Designing a minibinder for a Neisseria Mor family protein

The target is a Mor transcription activator family protein from Neisseria: MKQGHDMDKRTTISSDEILSAISDKCAEVLKNLGINSAHAHRAAIAVADNISFEFGGQLVYFKQCKKEDIEERNLTIIEEYKSGLMTVGEIARKYGISMQSVYVILRKAKNES

The starting binder is: SPMYRADLEILSKVSAKMRELERKIRAGTASDEELQTYVFLQLIYPAVGKVVRAMERAMRAANQ

This is the structural model for those sequences.
């Protein structure tokens, strides 16, 4: 049995491998937050099952973005909103993000002041 | 009888960690690992909420 898919050498992974990776990472994160190990593992399996139910039969693409590009975009969004040049809806359309994401960006800027 | 709180603890701790990471991201002090954790938590957060509610329903059914 072949083990240890090398993500750097192979770009194709099965849905079972993805769900196992999600479950393992979820359990790891929950344990690091102080959740009891048995409870963390049970919850992680249930989370992976929920994701399988939600996305079963669908193709999912994850866009990669650099941290610096996101920070610069967010500063521009804050200035455009605070100057009165654009509404939240207009910003969402211009940058291709949800209105909820725009509200999150604006709320965080308010808490920094 | 009082509901067992372990399932709500999961949601509470995930939410608190996400808020901590958001502060670091805005401050520009988040490590690459912290950014990856935040993105992962964003991905699973809706499923965590559904799992917590499903666990509550199972507990109520078992008590009847």
């Amino acid at each position: 049995m072949k083990q240890g898919h090398d993500m750097d050498k192979r770009t194709t992974i099965s849905s079972d491998e993805i769900l196992s990776a999600i479950s393992d990472k979820c359990a790891e994160v929950l344990k690091n937050l102080g959740i009891n190990s048995a409870h963390a593992h049970r919850a992680a399996i249930a989370v992976a099952d929920n994701i399988s139910f939600e996305f079963g039969g669908q193709l999912v693409y994850f866009k990669q973005c650099k941290k610096e590009d996101i920070e610069e975009r967010n500063l521009t969004i804050i200035e455009e909103y605070k100057s009165g040049l654009m509404t939240v809806g207009e910003i969402a359309r211009k940058y291709g993000i949800s209105m909820q994401s725009v509200y999150v960006i604006l709320r965080k800027a308010k808490n920094e002041s | 009888s009082p509901m067992y709180r372990a399932d709500l603890e999961i949601l509470s701790k995930v939410s608190a960690k996400m808020r901590e990471l958001e502060r670091k991201i805005r401050a520009g002090t988040a490590s690459d690992e912290e950014l990856q954790t935040y993105v992962f938590l964003q991905l699973i957060y809706p499923a965590v909420g559904k799992v917590v509610r499903a666990m509550e329903r199972a507990m109520r059914a078992a008590n009847q």

All structures and binding outcomes here come from a model, and none has been measured.

What does I10E+M55L do to the starting binder?

Prediction: The design is inferior by the score. With one mutation in each helix, it has no reliable placement on the target, and neither does the start, so contacts cannot explain the difference.

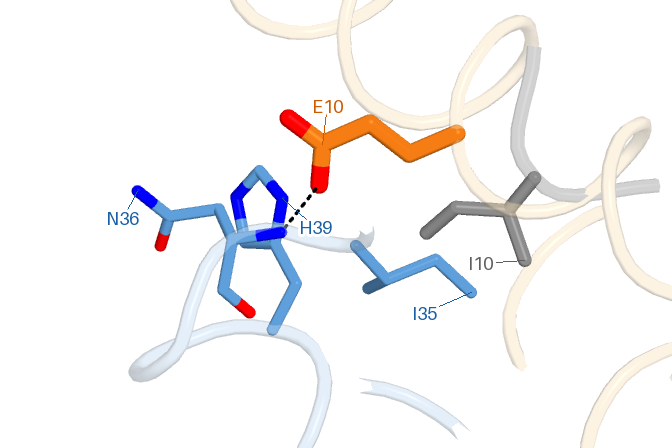
Binder mutation I10E near target I35, N36 and H39, with the old side chain gray, the new one orange and target residues blue. Only one of the repeated predictions is pictured each time, with dashes for its possible hydrogen bonds; the text counts only contacts that most of the models share.

How does the start respond to D7L+I10V+A30Y+I44E?

Prediction: Predicted affinity falls. These mutations span both helices and the connecting loop, but the binding geometry remains uncertain and none can be singled out. The start remains the current lead.

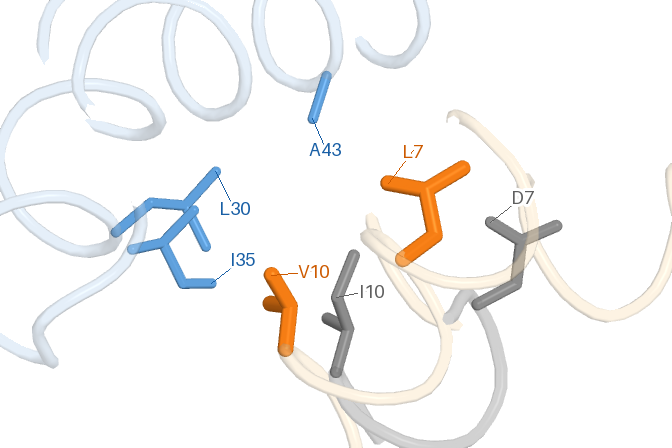
I10V and D7L with target L30, I35 and A43.

What about V48L alone?

Prediction: This design is far superior by the score and becomes the current lead. The binder now has a well-defined position, with L48 in its second helix resting against target V47. Leucine's extra reach probably helps it meet this hydrophobic surface.

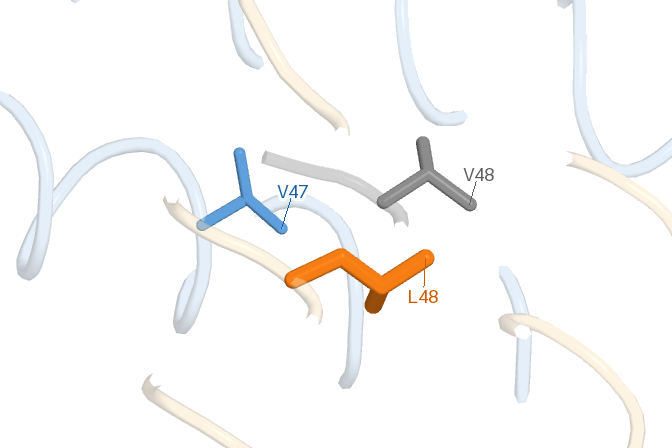
V48L beside target V47.

What happens to the current lead with I44F+L48Y?

Prediction: The pair is predicted to destabilize the complex greatly. Binder I44 and L48 both lay against target V47, and with aromatic rings in their place the model cannot dock the binder reliably. One or both rings may be too bulky.

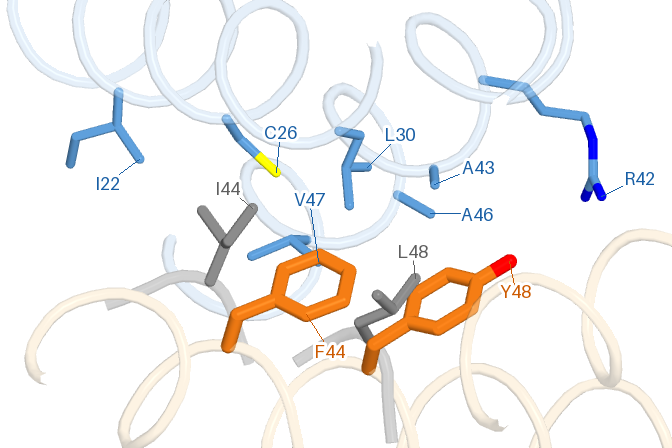
I44F and L48Y with target residues including C26, A43 and V47.

How does L41W+V51Y fare?

Prediction: Predicted affinity falls sharply, and the binding geometry becomes uncertain. In the second helix, L41 grazed target V29 and V51 sat against target A46. Crowding is plausible, though either ring could be responsible.

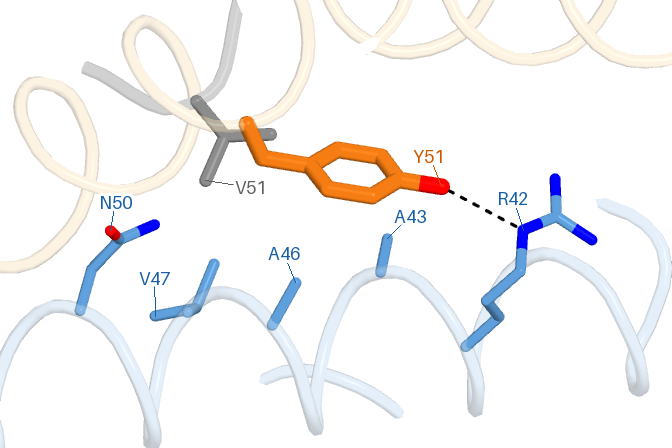
V51Y with target R42, A43, A46, V47 and N50.

What follows from A6E+V14N+K17Y+D32N?

Prediction: The design is far inferior by the score and has no dependable placement. Binder A6 had met target H39, V14 had brushed target L30 and L33, and K17 had leaned on target L33. Disturbing these first-helix contacts may outweigh any relief from removing binder D32's charge near target E68.

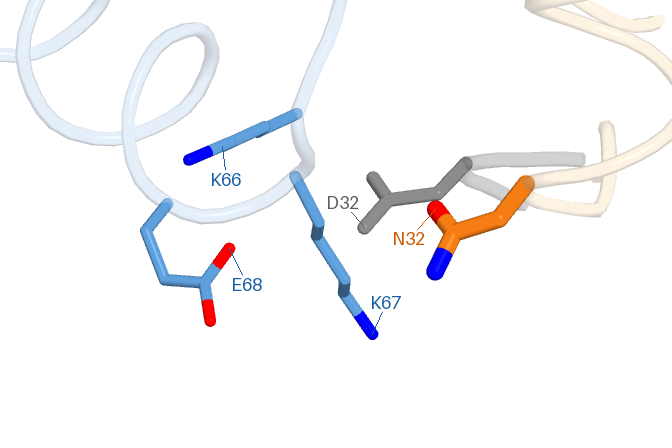
D32N near target K66, K67 and E68.

What does V14Y do by itself?

Prediction: It is predicted to destabilize the complex severely. Valine in the first helix made only light contact with target L30 and L33, yet with tyrosine the binder loses its defined position. Light contact evidently need not mean room for a large ring.

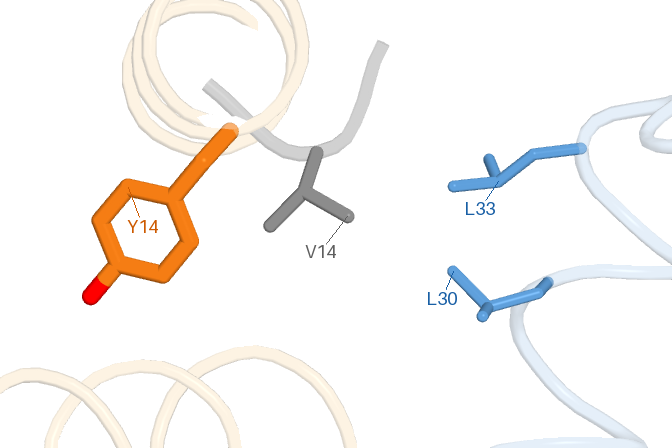
V14Y beside target L30 and L33.

What is the effect of F40A?

Prediction: Predicted affinity falls. The second-helix phenylalanine covered target I22, K25, C26 and V29, whereas alanine reaches only V29. The binder shifts, gaining contacts through L41 and I44 but losing some along its first helix. The lost hydrophobic coverage is a likely cause.

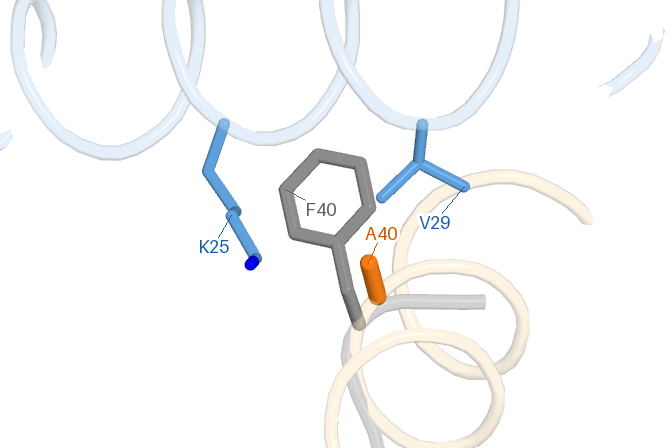
F40A with target K25 and V29.

How does D32S compare?

Prediction: The score is essentially unchanged, and the V48L design stays the current lead. Serine removes a negative charge near target E68 but finds no lasting partner, and binder L43 slips away from target F62. Any repulsion may have been minor.

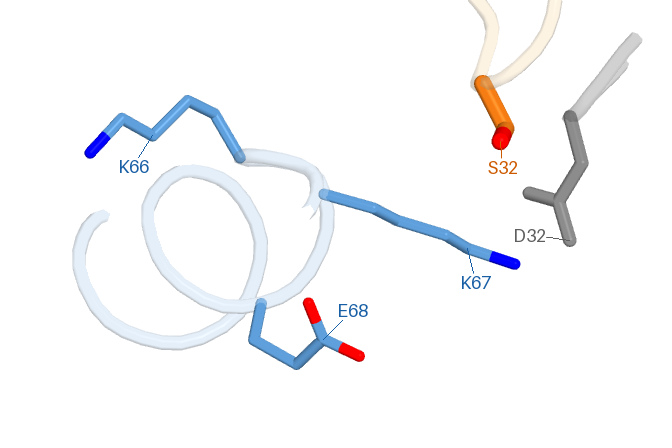
D32S near target K66, K67 and E68.

What comes of D7N+K13L+F40I+K50E?

Prediction: The design is inferior by the score. Binder D7 loses its salt bridge to target R42, and K50E replaces a bridge to target E54 with a like charge. Binder L13 still meets target I35, while I40 gives up target I22. The broken charge pairs are plausible culprits, though neither is isolated.

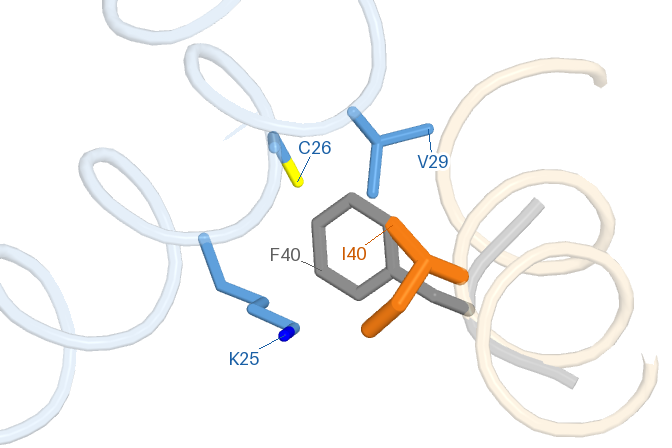
F40I with target K25, C26 and V29.

What does G28M+L48I bring?

Prediction: Predicted affinity holds about level, so neither mutation is kept. In the binder's loop, methionine trades glycine's backbone hydrogen bond to target K108 for contacts with target Y103, L106 and R107. Binder D32 also pairs with that arginine, but I48 only skims target V47. Gains and losses may cancel.

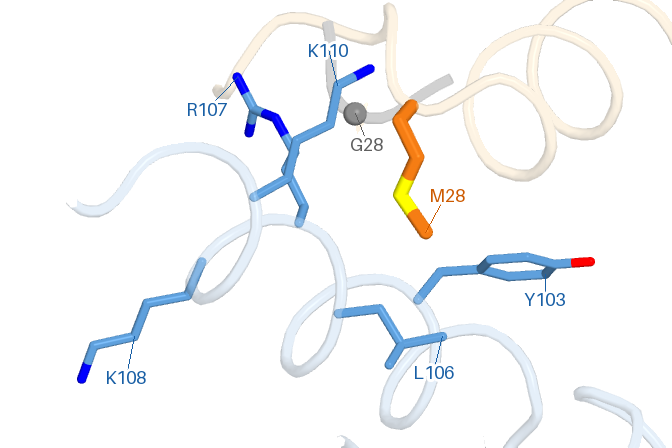
G28M with target Y103, L106, R107, K108 and K110.

How does K17Q fare?

Prediction: The score hardly moves, and the current lead stands. Glutamine lies against target L33 as lysine did, suggesting that this first-helix contact uses the side chain's carbon stem rather than its charge.

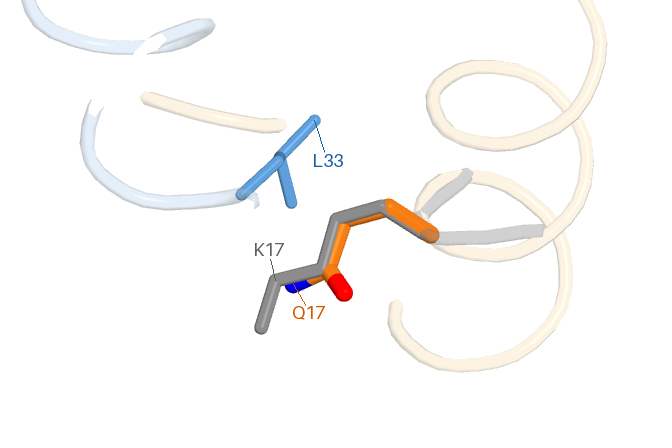
K17Q beside target L33.

What does F40I do alone?

Prediction: The design ties with the current lead and is not kept. Isoleucine loses target I22 but retains K25, C26 and V29, while binder L41 and I44 find new contacts. A sizable aliphatic group seems adequate here, which points to the other mutations in D7N+K13L+F40I+K50E as the source of its decline.

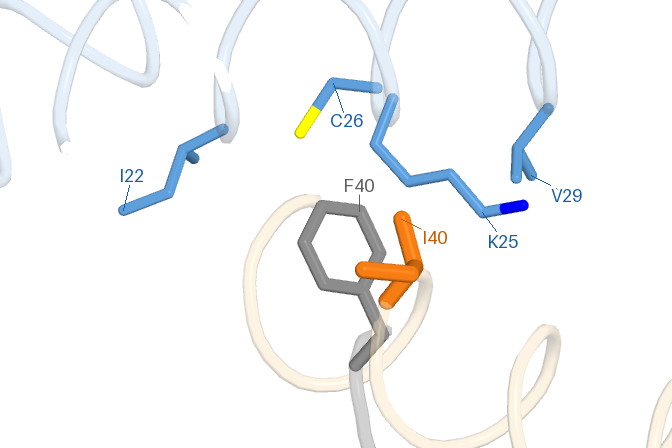
F40I with target I22, K25, C26 and V29.

What is the result of I25M+F40Y?

Prediction: The pair is predicted to stabilize the complex, and this design becomes the current lead. Tyrosine covers target K25, C26 and V29, while binder residue 25 has no persistent contact before or after. The binder resettles, bringing its I10, L41 and I44 against target H39, V29 and C26 respectively. F40I gave similar second-helix contacts without a gain, so the cause is unclear.

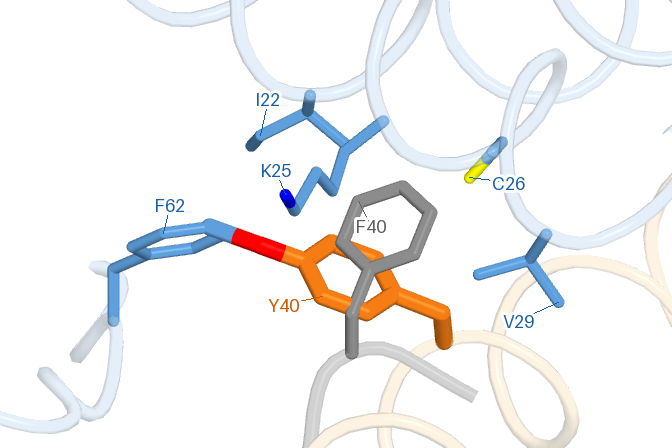
F40Y with target I22, K25, C26, V29 and F62.

How does the current lead respond to L43F+A47V?

Prediction: Predicted affinity falls steeply. Binder residue 43 exchanges faint contact with target I22 and V47 for contact with target I51. Valine meets target V47 and N50 as alanine did, but binder K50 loses its hydrogen bond to target N50. Added bulk may wedge the second helix away.

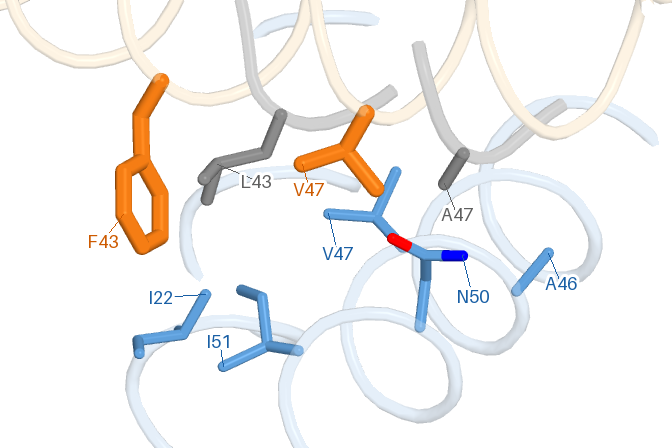
A47V and L43F with target I22, A46, V47, N50 and I51.

What happens with D7N+L41A?

Prediction: The design is far inferior by the score. Asparagine gives up the salt bridge to target R42, alanine only grazes target V29 where leucine sat firmly, and binder Y40 loses target C26. Both the charge pair and the hydrophobic contact may matter, but their shares are unknown.

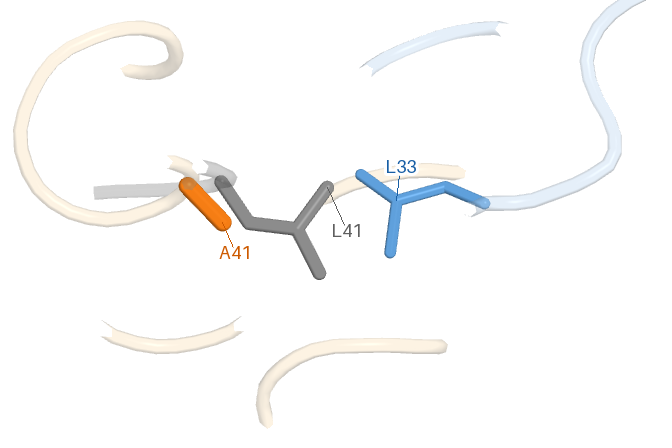
L41A near target L33.

What does Y45K+P46K+L48V+V51M do?

Prediction: Predicted affinity rises, making this the current lead. Binder K46 forms a salt bridge with target E54 where proline had no steady partner, and removing proline may also favor the second helix. Binder M51 lies against target R42 and A46, where valine only brushed A46. Binder V48 keeps leucine's contact with target A43, so leucine is dispensable in this setting, and K45 stays clear of the target. Elsewhere, binder D32 pairs with target K108. No single mutation can be credited.

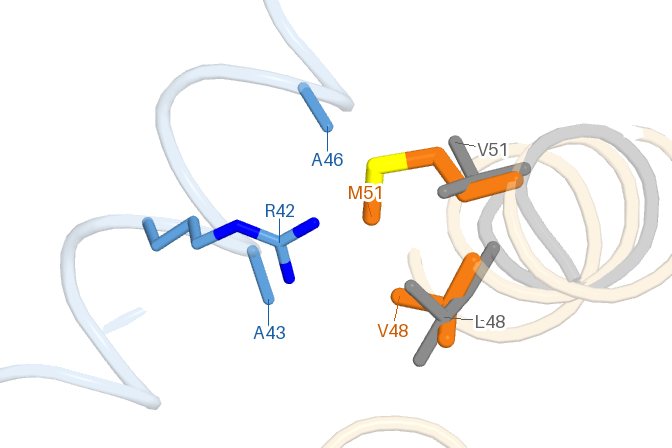
V51M and L48V with target R42, A43 and A46.

What about A47W?

Prediction: It is predicted to destabilize the complex. Alanine nestled against target A46 and V47, while tryptophan spreads over target V47, N50, I51 and E54. Binder K46 loses its salt bridge and Y40 loses target I22 and C26, suggesting that the ring displaces useful neighboring contacts.

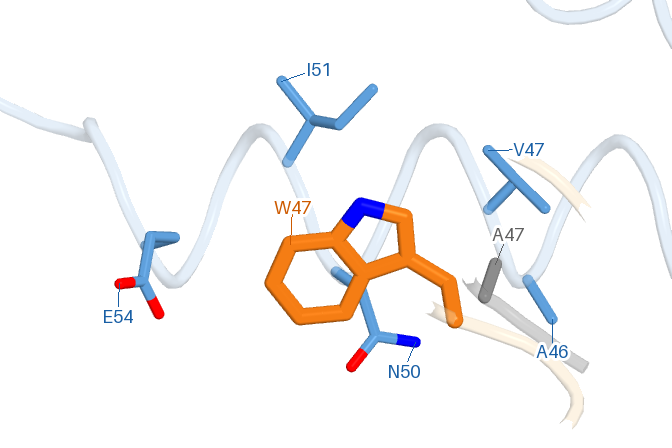
A47W with target A46, V47, N50, I51 and E54.

The best design overall carries I25M+F40Y+Y45K+P46K+V51M, with position 48 back to valine. It is far superior to the start by the score and has a confidently modelled interface: SPMYRADLEILSKVSAKMRELERKMRAGTASDEELQTYVYLQLIKKAVGKMVRAMERAMRAANQ

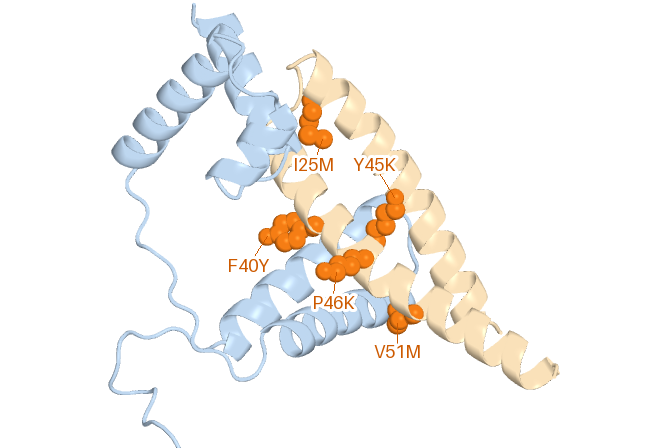
The final complex, with the target pale blue, the binder pale orange and side chains that differ from the start as orange spheres.

What does this target want from a binder?

The predictions favor a second helix that covers the target's largely hydrophobic surface with well-fitted side chains. Binder position 40 suits an aromatic or sizable aliphatic residue against target K25 and C26, with L41 and I44 nearby on target V29, C26 and L30. They favor alanine at binder 47, valine or leucine at 48 depending on its neighbors, and methionine at 51 over target R42 and A46.

Around this core, the favored design pairs binder D7 with target R42, K46 with target E54 and D32 with target K108, while binder K50 hydrogen-bonds to target N50. The first helix also rests on target L33, I35 and H39, with lysine or glutamine serving equally at binder 17.

The predictions argue against large rings at binder 14 and 47 and against alanine at 40. Less certainly, since these changes came in combinations, they discourage aromatics at 41, 43, 44, 48 and 51, shortening L41, and removing the positive charge at 50 or the negative charge at 7.